Researcher: How does a small helical binder cover exposed aromatic and aliphatic side chains while accommodating the charged residues around them? That is the problem at this site on eukaryotic translation initiation factor 3 subunit K from Culex quinquefasciatus.

The target sequence is: MDHYVKMEDGKVMPIQEMLKSIERYNPEHLKVIEAYVEDQAKDNKYDLEANLACLKLYQFNPQMMNLDVTYTILLKSLTNFPHTDFVLCKCLLLPAQMNDDSVKEIVYLADILEKCDFTLFWSRVQKNPQFFKKITGFSESIRKFVCHVVGITFQSIEKQYLVRLLGDVDDKVLNAWVKKNGWKEEGEYILVAQQEGNIKTKHITEKIDFENLGPLMANCL

The starting minibinder, 81 residues long, is: GPAPSSPDDARYLRLLRDALKGESFKELARVVDEIERAGAMSVIRHFLRRLEASGLPETNGFARLVAAVLEDVLEEDEARR

Backbone model:
């Protein structure tokens, strides 16, 4: 769906053009920008520049701040890990937004993702699954990041551990991700070493407790 | 400071001040556009310097918006050189 703003002379401007001009600071465009933000969540699209423009307008006009749109922006920024988009968004938040309990949870989720503590991430998400449902493809985007981290960390990974890192997925979902990444199932293990430059971690998966692997995986990013 | 040969720089500064006091994005955008067409970019630099020195952007959201707009306009002008 295309988004447009109406200029004072009655002419229309596409939102992408508006975002490149000083019109991005015009508070009269906020409602259109917010609608575009919510459409990103619904359509599984992502436009960081629009999202930052929205947060800046809240910063300049605190009376116009919308917490639901803020949640959408922050949650969408989590779907683009390992990029640092969340940090950029967080730097623009008002004190009222930072004090909000839902925003605090999202900040905590971002910290967990940065540490690659994926089992903790899923346990927190499962405590309030309705909160994330407005973000189309949220879990799939996180699983893509999980697979990226696994791919650069391991030569092989125990199948049951990979299931936990992906959020306790069933065999169909597991097999789809293994196939998508070009990995090979060998008994109780998934062979990841098809990618050059992977860290040699086969001995680690046999000797390290699951709770201790998060820090190792974060070090490989 | 403002260039001696530019259009009435005092008038431009007054228009920027009035847009700031009135908290009118419409007036700000119109005045900036007029200044750009006149080539009086030193007026924008001068006003921004005074605005930042006033400390007003630290406590007023519209003043911060004005500072952000003027910074962008100056950065785009310098990039063209």
């Amino acid at each position: 769906m295309d988004h447009y703003v109406k200029m004072e002379d009655g002419k229309v401007m596409p939102i992408q053009e508006m975002l490149k001009s000083i019109e991005r600071y015009n508070p009269e465009h906020l409602k259109v920008i917010e609608a575009y933000v919510e459409d990103q969540a619904k359509d599984n699209k992502y436009d960081l520049e629009a999202n930052l423009a929205c947060l800046k307008l809240y910063q300049f006009n605190p009376q116009m701040m919308n917490l639901d749109v803020t949640y959408t922006i922050l949650l969408k920024s989590l779907t683009n890990f390992p990029h640092t988009d969340f940090v950029l968004c967080k730097c623009l938040l008002l004190p009222a937004q930072m004090n909000d309990d839902s925003v605090k949870e999202i900040v905590y989720l971002a910290d967990i993702l940065e540490k690659c503590d994926f089992t903790l991430f899923w346990s927190r998400v499962q405590k309030n699954p309705q909160f994330f449902k407005k973000i189309t493809g949220f879990s799939e985007s996180i699983r893509k990041f999980v697979c990226h981290v696994v791919g650069i960390t391991f030569q092989s990974i125990e199948k049951q551990y990979l299931v936990r890192l992906l959020g306790d997925v069933d065999d169909k979902v597991l097999n789809a991700w293994v196939k998508k990444n070009g990995w090979k199932e060998e008994g109780e293990y998934i062979l990841v070493a098809q990618q050059e430059g992977n860290i040699k971690t086969k001995h680690i998966t046999e000797k390290i407790d699951f709770e201790n692997l998060g820090p190792l995986m974060a070090n490989c990013l | 400071g403002p260039a001696p040969s530019s259009p009435d720089d005092a008038r431009y500064l007054r228009l920027l001040r009035d847009a700031l006091k009135g908290e009118s994005f419409k007036e700000l955008a119109r005045v900036v556009d007029e200044i750009e067409r006149a080539g009086a970019m030193s007026v924008i630099r001068h006003f921004l310097r005074r605005l930042e020195a006033s400390g007003l952007p630290e406590t007023n959201g519209f003043a911060r918006l004005v500072a952000a707009v003027l910074e962008d306009v100056l950065e785009e002008d310098e990039a063209r050189r």

Modeller: All structures and outcomes here come from computation, not from experimental measurement. Binder helix 4 lays R64, L65, A68 and V69 across target I22, Y25 and F60, while D72 forms a salt bridge with target R24 and a hydrogen bond with target Y25. From helix 2, F25 touches target E23, Y25, N26 and P27, and K26 pairs with target E8. Residues belong to the binder unless marked as the target's.

Researcher: What does R64L+A68V+V73I do in helix 4? R64 touches target F60, A68 meets target Y25 and F60, and V73 grazes target I22.

Modeller: Predicted affinity falls, so the starting design remains the incumbent, the best so far. The variant has no reliable placement. Branched valine may crowd the target's rings, but the three mutations cannot be separated.

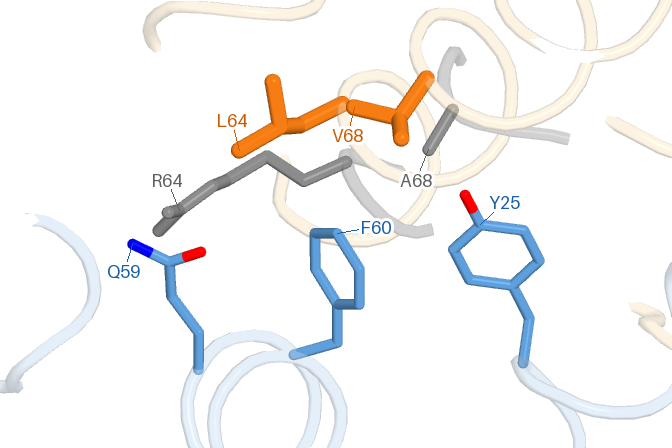
A68V and R64L near target Y25, Q59 and F60, with old side chains gray, new ones orange and target residues blue. Each close-up shows one of several predicted models, with close polar atoms joined by dashes; some don't hold up in repeat predictions, and the text doesn't count them.

Researcher: And A68M alone, replacing that alanine against target Y25 and F60?

Modeller: It is a poorer predicted binder, and its position on the target is uncertain. The space beside those rings probably suits a methyl group better than a long side chain.

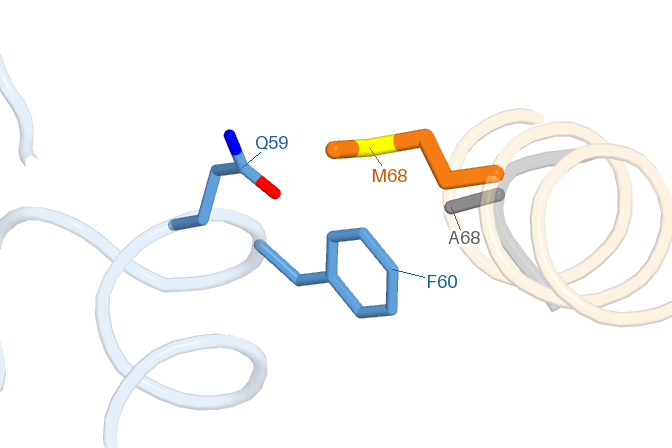
A68M near target Q59 and F60, with the old binder laid onto the new pose.

Researcher: What about E76A, farther along helix 4, where the glutamate only brushes target K20?

Modeller: The mutation is computed to be unfavorable, with no dependable bound structure. Attraction between the opposite charges might matter, though so light a contact explains little.

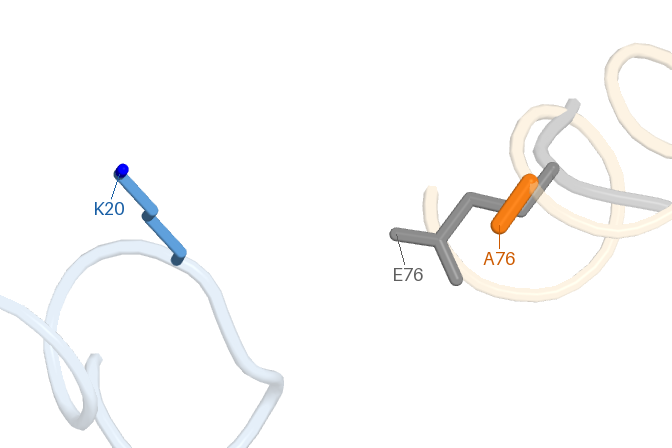
E76A beside target K20.

Researcher: How does V32I+R64A+L65M fare? V32 in helix 2 has no stable contact, R64 touches target F60, and L65 rests against target Y25 and F60.

Modeller: It is a far better predicted binder and becomes the incumbent. A64 and M65 keep the same aromatic partners, I32 just reaches target I22, and F25 now meets that isoleucine too. Flexible methionine may fit the rings more closely, but no single mutation can take the credit.

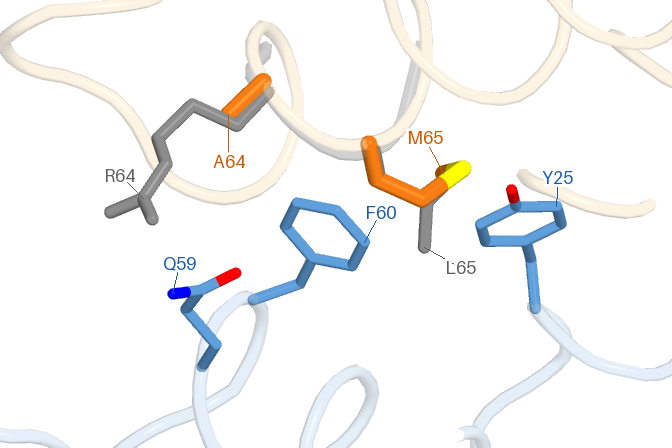
L65M and R64A with target Y25, Q59 and F60.

Researcher: What happens with P4T, at a loop proline with no lasting target contact?

Modeller: Predicted affinity is essentially unchanged, and the incumbent stays. Threonine also finds no partner, probably because it sits too far away.

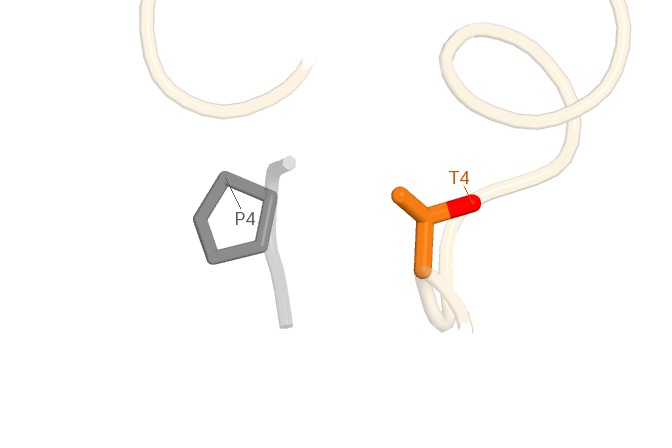
P4T, with the old binder overlaid on the new pose and no target residue close enough to draw.

Researcher: And S6P, at a nearby loop serine that likewise has no regular partner on the target?

Modeller: That is computed to be neutral and is not kept. Proline adds no contact, and restricting the backbone here seems to matter little.

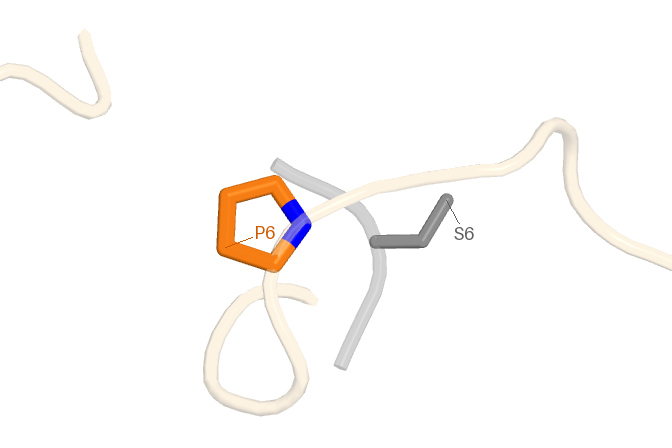
S6P, with the old binder superimposed on the new pose and no target residue nearby.

Researcher: What about F25V in helix 2? The phenylalanine now lies against target I22, E23, Y25 and N26.

Modeller: Predicted affinity falls sharply, and no convincing complex emerges. Valine is still hydrophobic, but it probably cannot span the surface that a broad, flat ring covers.

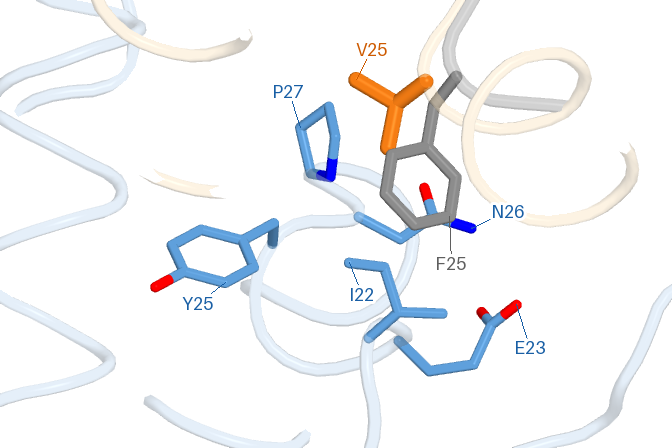
F25V among target I22, E23, Y25, N26 and P27.

Researcher: What does H46R do in helix 3, where histidine makes no consistent target contact?

Modeller: Predicted affinity holds level, so H46 stays. Arginine gains no contact itself, although the binder shifts, bringing L13 against target L221 and R17 against target N219 and L221. Those additions bring no evident benefit.

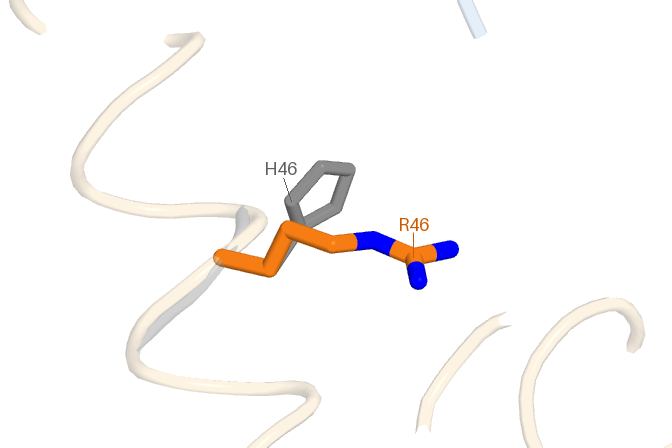
H46R, with the old binder laid onto the new pose and no target residue within drawing range.

Researcher: And K26H? This helix 2 lysine lies against target E8 and forms a salt bridge with it.

Modeller: Predicted affinity rises slightly, and H26 joins the incumbent. Histidine still touches target E8, without the salt bridge. An exposed ion pair competes with water, so a compact, less flexible side chain may serve a little better.

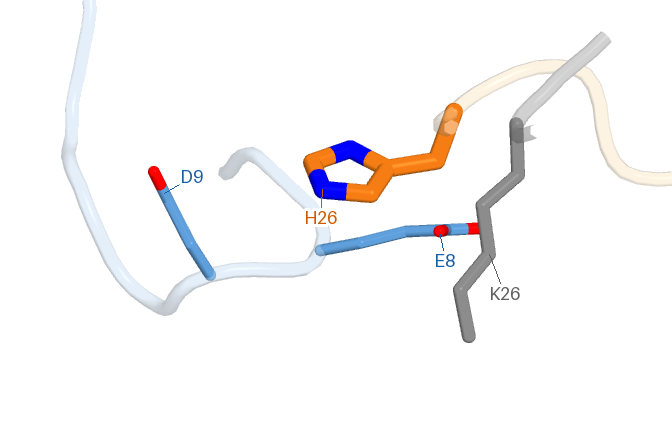
K26H beside target E8 and D9.

Researcher: What about H26K+I32V+E36K, all in helix 2? H26 touches target E8, I32 now rests on target I22, and E36 skims that same isoleucine.

Modeller: Together they are computed to be about neutral, and the incumbent stands. K26 regains the salt bridge, V32 still meets target I22, and K36 has no persistent contact. Either branched residue seems able to serve at 32, though opposing effects could be hidden.

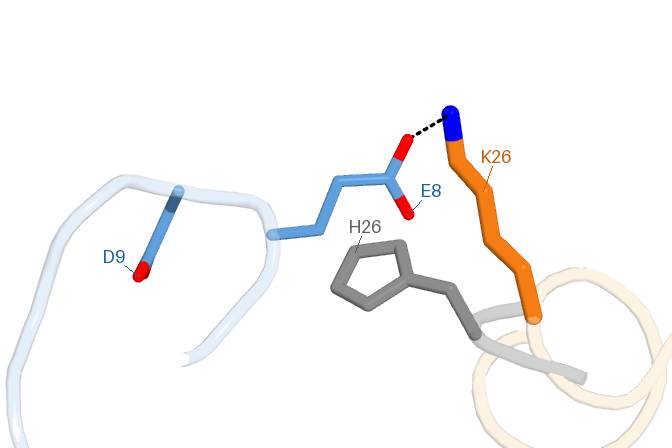
H26K beside target E8 and D9.

Researcher: How does H26Y compare, exchanging the ring that touches target E8?

Modeller: It is a far poorer predicted binder and cannot be placed with confidence. Tyrosine's larger ring may not fit at this polar edge.

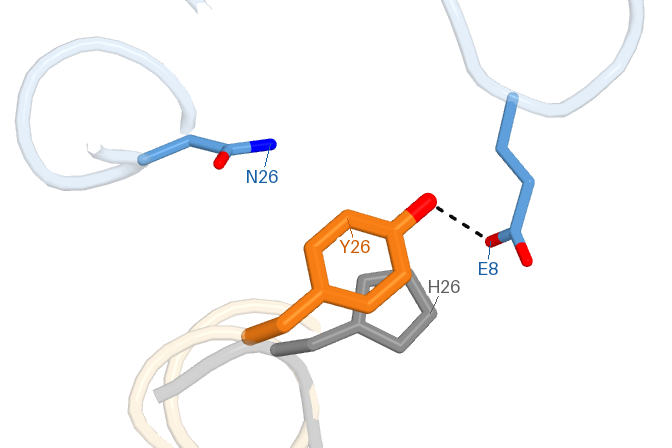
H26Y near target E8 and N26, with the old binder overlaid on the new pose.

Researcher: What of D72Q in helix 4? In this incumbent, D72 touches target Y25, K56 and F60, hydrogen-bonding to the tyrosine and forming a salt bridge with the lysine.

Modeller: The change is computed to be unfavorable. Glutamine keeps those neighbours, but loses the bond to target Y25 and trades the salt bridge for a hydrogen bond to target K56. Elsewhere, S24 gains a hydrogen bond to target E8, and F25 and M65 reach target P27. These apparently do not make up for the short, charged aspartate.

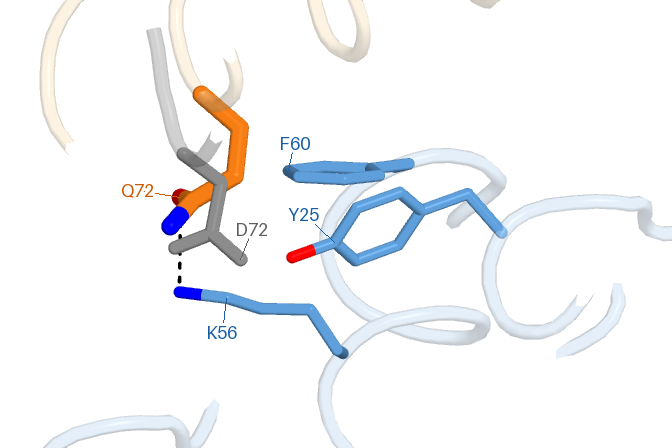
D72Q with target Y25, K56 and F60.

Researcher: And V69I, where the helix 4 valine sits against target Y25 and F60?

Modeller: Predicted affinity hardly moves, and V69 is retained. Isoleucine has the same partners, while H26 gains a hydrogen bond to target E8 and M65 reaches target P27 and target N61. The extra carbon seems merely tolerated.

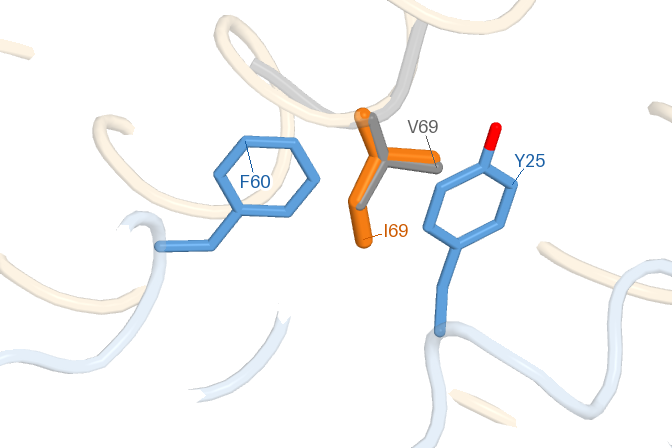
V69I against target Y25 and F60.

Researcher: What does H26R do to the histidine's contact with target E8?

Modeller: The variant is a poorer predicted binder, even though arginine keeps that contact and forms salt bridges with target E8 and E28. The contacts alone do not explain this. Ordering a long side chain and stripping its water may cost more than the ion pairs return.

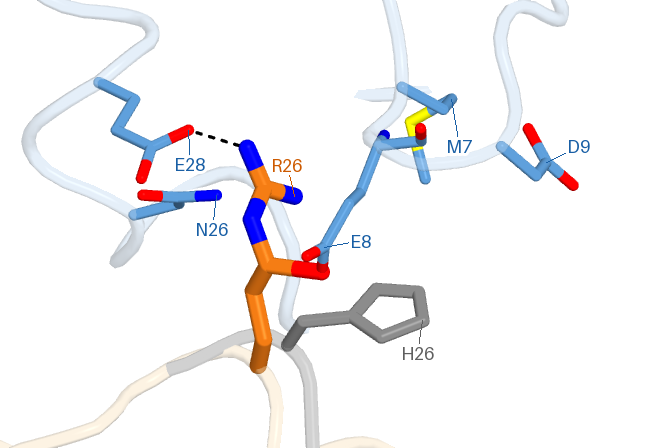
H26R among target M7, E8, D9, N26 and E28.

Researcher: What about G61N, at a helix 4 glycine with no sustained target contact?

Modeller: Predicted affinity rises, and this variant becomes the incumbent. The new asparagine lies against target F60 and P62, probably extending the covered surface where glycine has no side chain to offer. Replacing glycine may also steady the backbone.

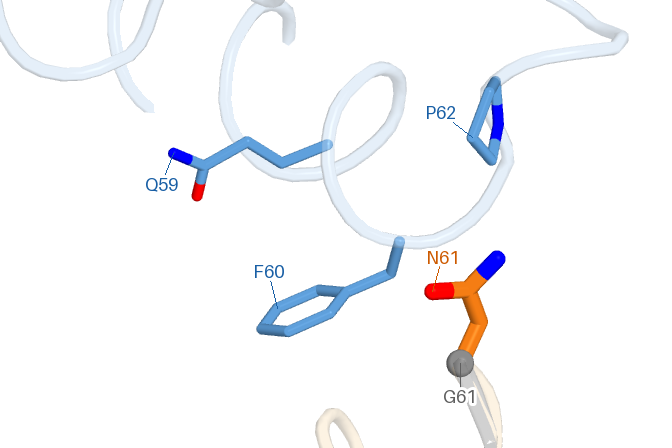
G61N near target Q59, F60 and P62, with the old binder superimposed on the new pose.

Researcher: And A64N, one turn along, where alanine touches target F60?

Modeller: It is a comparable predicted binder and is not adopted. Asparagine still meets target F60, and H26 now touches and hydrogen-bonds to target E28, but A68 loses target F60. The gains and losses may cancel.

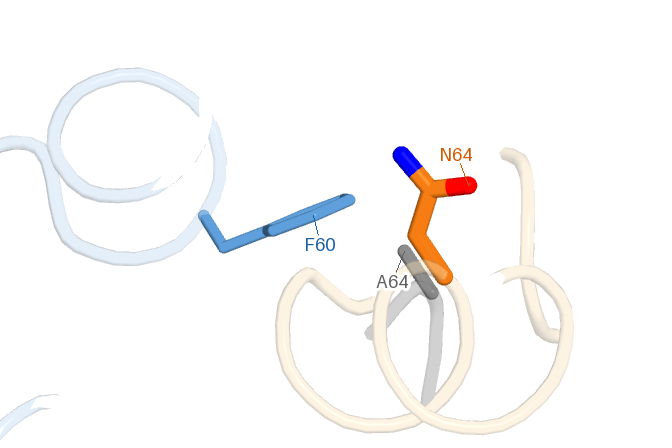
A64N beside target F60.

Researcher: How does H26K+H46E+A64R fare? H26 touches target E8, H46 has no steady partner, and A64 meets target F60.

Modeller: Predicted affinity stays about the same, leaving the incumbent in place. K26 forms a salt bridge with target E28, R30 forms one with target E8, and E46 remains unengaged. R64 touches target F60 and hydrogen-bonds to the backbone of target Q59, while A68 again loses target F60. Extra polar links around the rim seem to offer little net return.

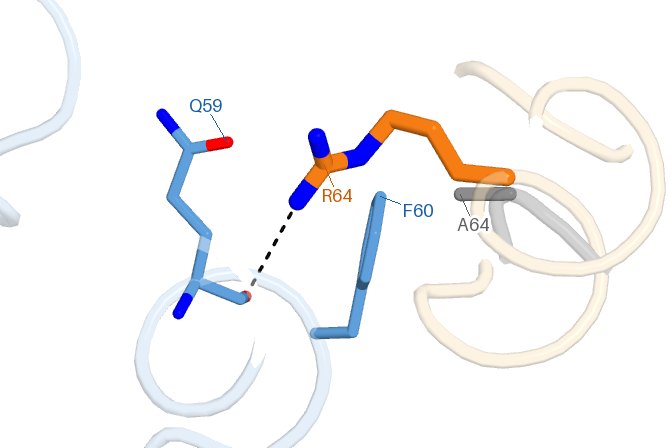
A64R with target Q59 and F60.

Researcher: What does V69I do in this incumbent, where the valine touches target I22 and Y25?

Modeller: Again it is computed to be neutral, and valine stays. Isoleucine keeps both partners, but F25 loses target I22 and D72 no longer rests against target Y25. The added bulk may simply redistribute the packing.

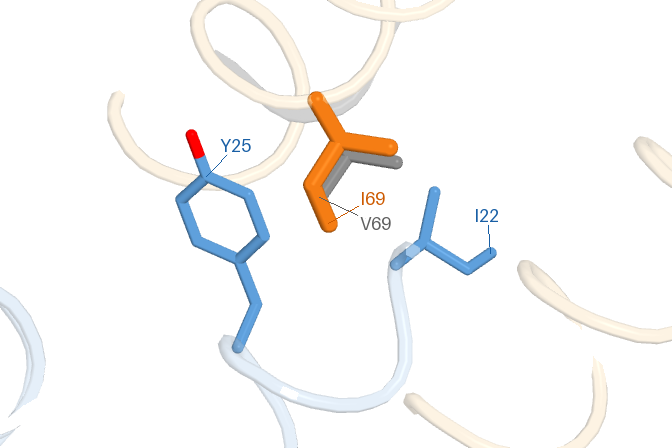
V69I against target I22 and Y25.

Researcher: And M65W, replacing the helix 4 methionine that lies across target Y25 and F60?

Modeller: Predicted affinity falls steeply, with no trustworthy bound arrangement. A large, rigid indole probably cannot settle against these rings as a slimmer chain can.

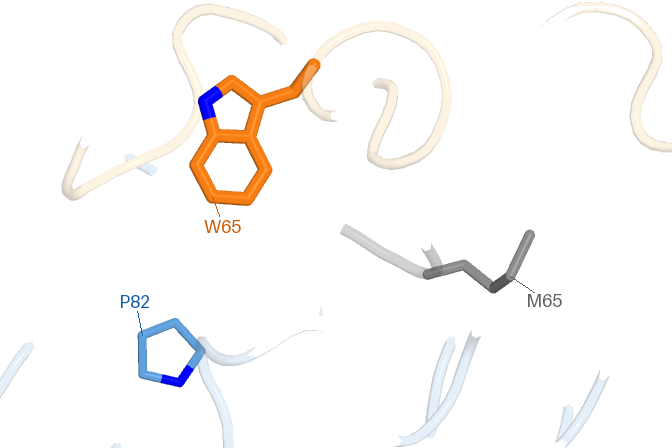
M65W near target P82, with the old binder laid onto the new pose.

Researcher: Which design is best overall?

Modeller: The one carrying K26H+V32I+G61N+R64A+L65M. It is a far better predicted binder than the start, with a confidently modelled interface.

Its sequence is: GPAPSSPDDARYLRLLRDALKGESFHELARVIDEIERAGAMSVIRHFLRRLEASGLPETNNFAAMVAAVLEDVLEEDEARR

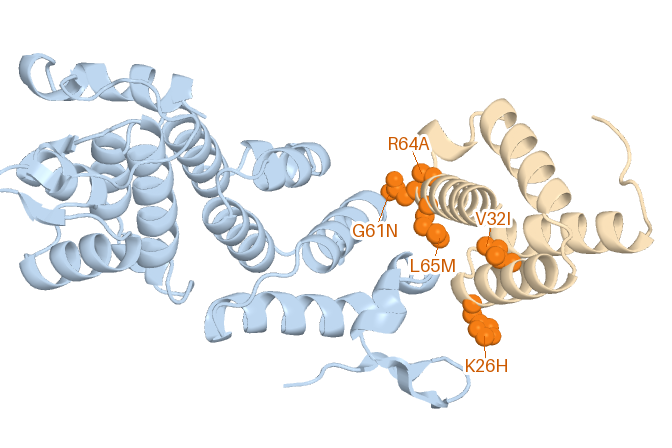
The final complex, with the target pale blue, the binder pale orange and side chains that differ from the start as orange spheres.

Researcher: What does this target want from a binder?

Modeller: The predictions favor closely fitted, largely nonpolar cover over target I22, Y25 and F60. Helix 2 supplies a broad aromatic ring at 25 and a branched aliphatic residue at 32. Helix 4 supplies small alanine at 68, valine or isoleucine at 69, and methionine at 65, whose benefit appears only together with I32 and A64. Position 64 also tolerates asparagine.

Around that core, the predictions favor asparagine at 61 to reach target F60 and P62, aspartate at 72 to link target Y25 with target R24 or K56, and, narrowly, histidine at 26 beside target E8. They also favor keeping E76. They argue against shrinking F25, neutralizing D72, enlarging A68, or placing tryptophan at 65 or tyrosine or arginine at 26. At this site, fit appears to count for more than additional salt bridges at the rim.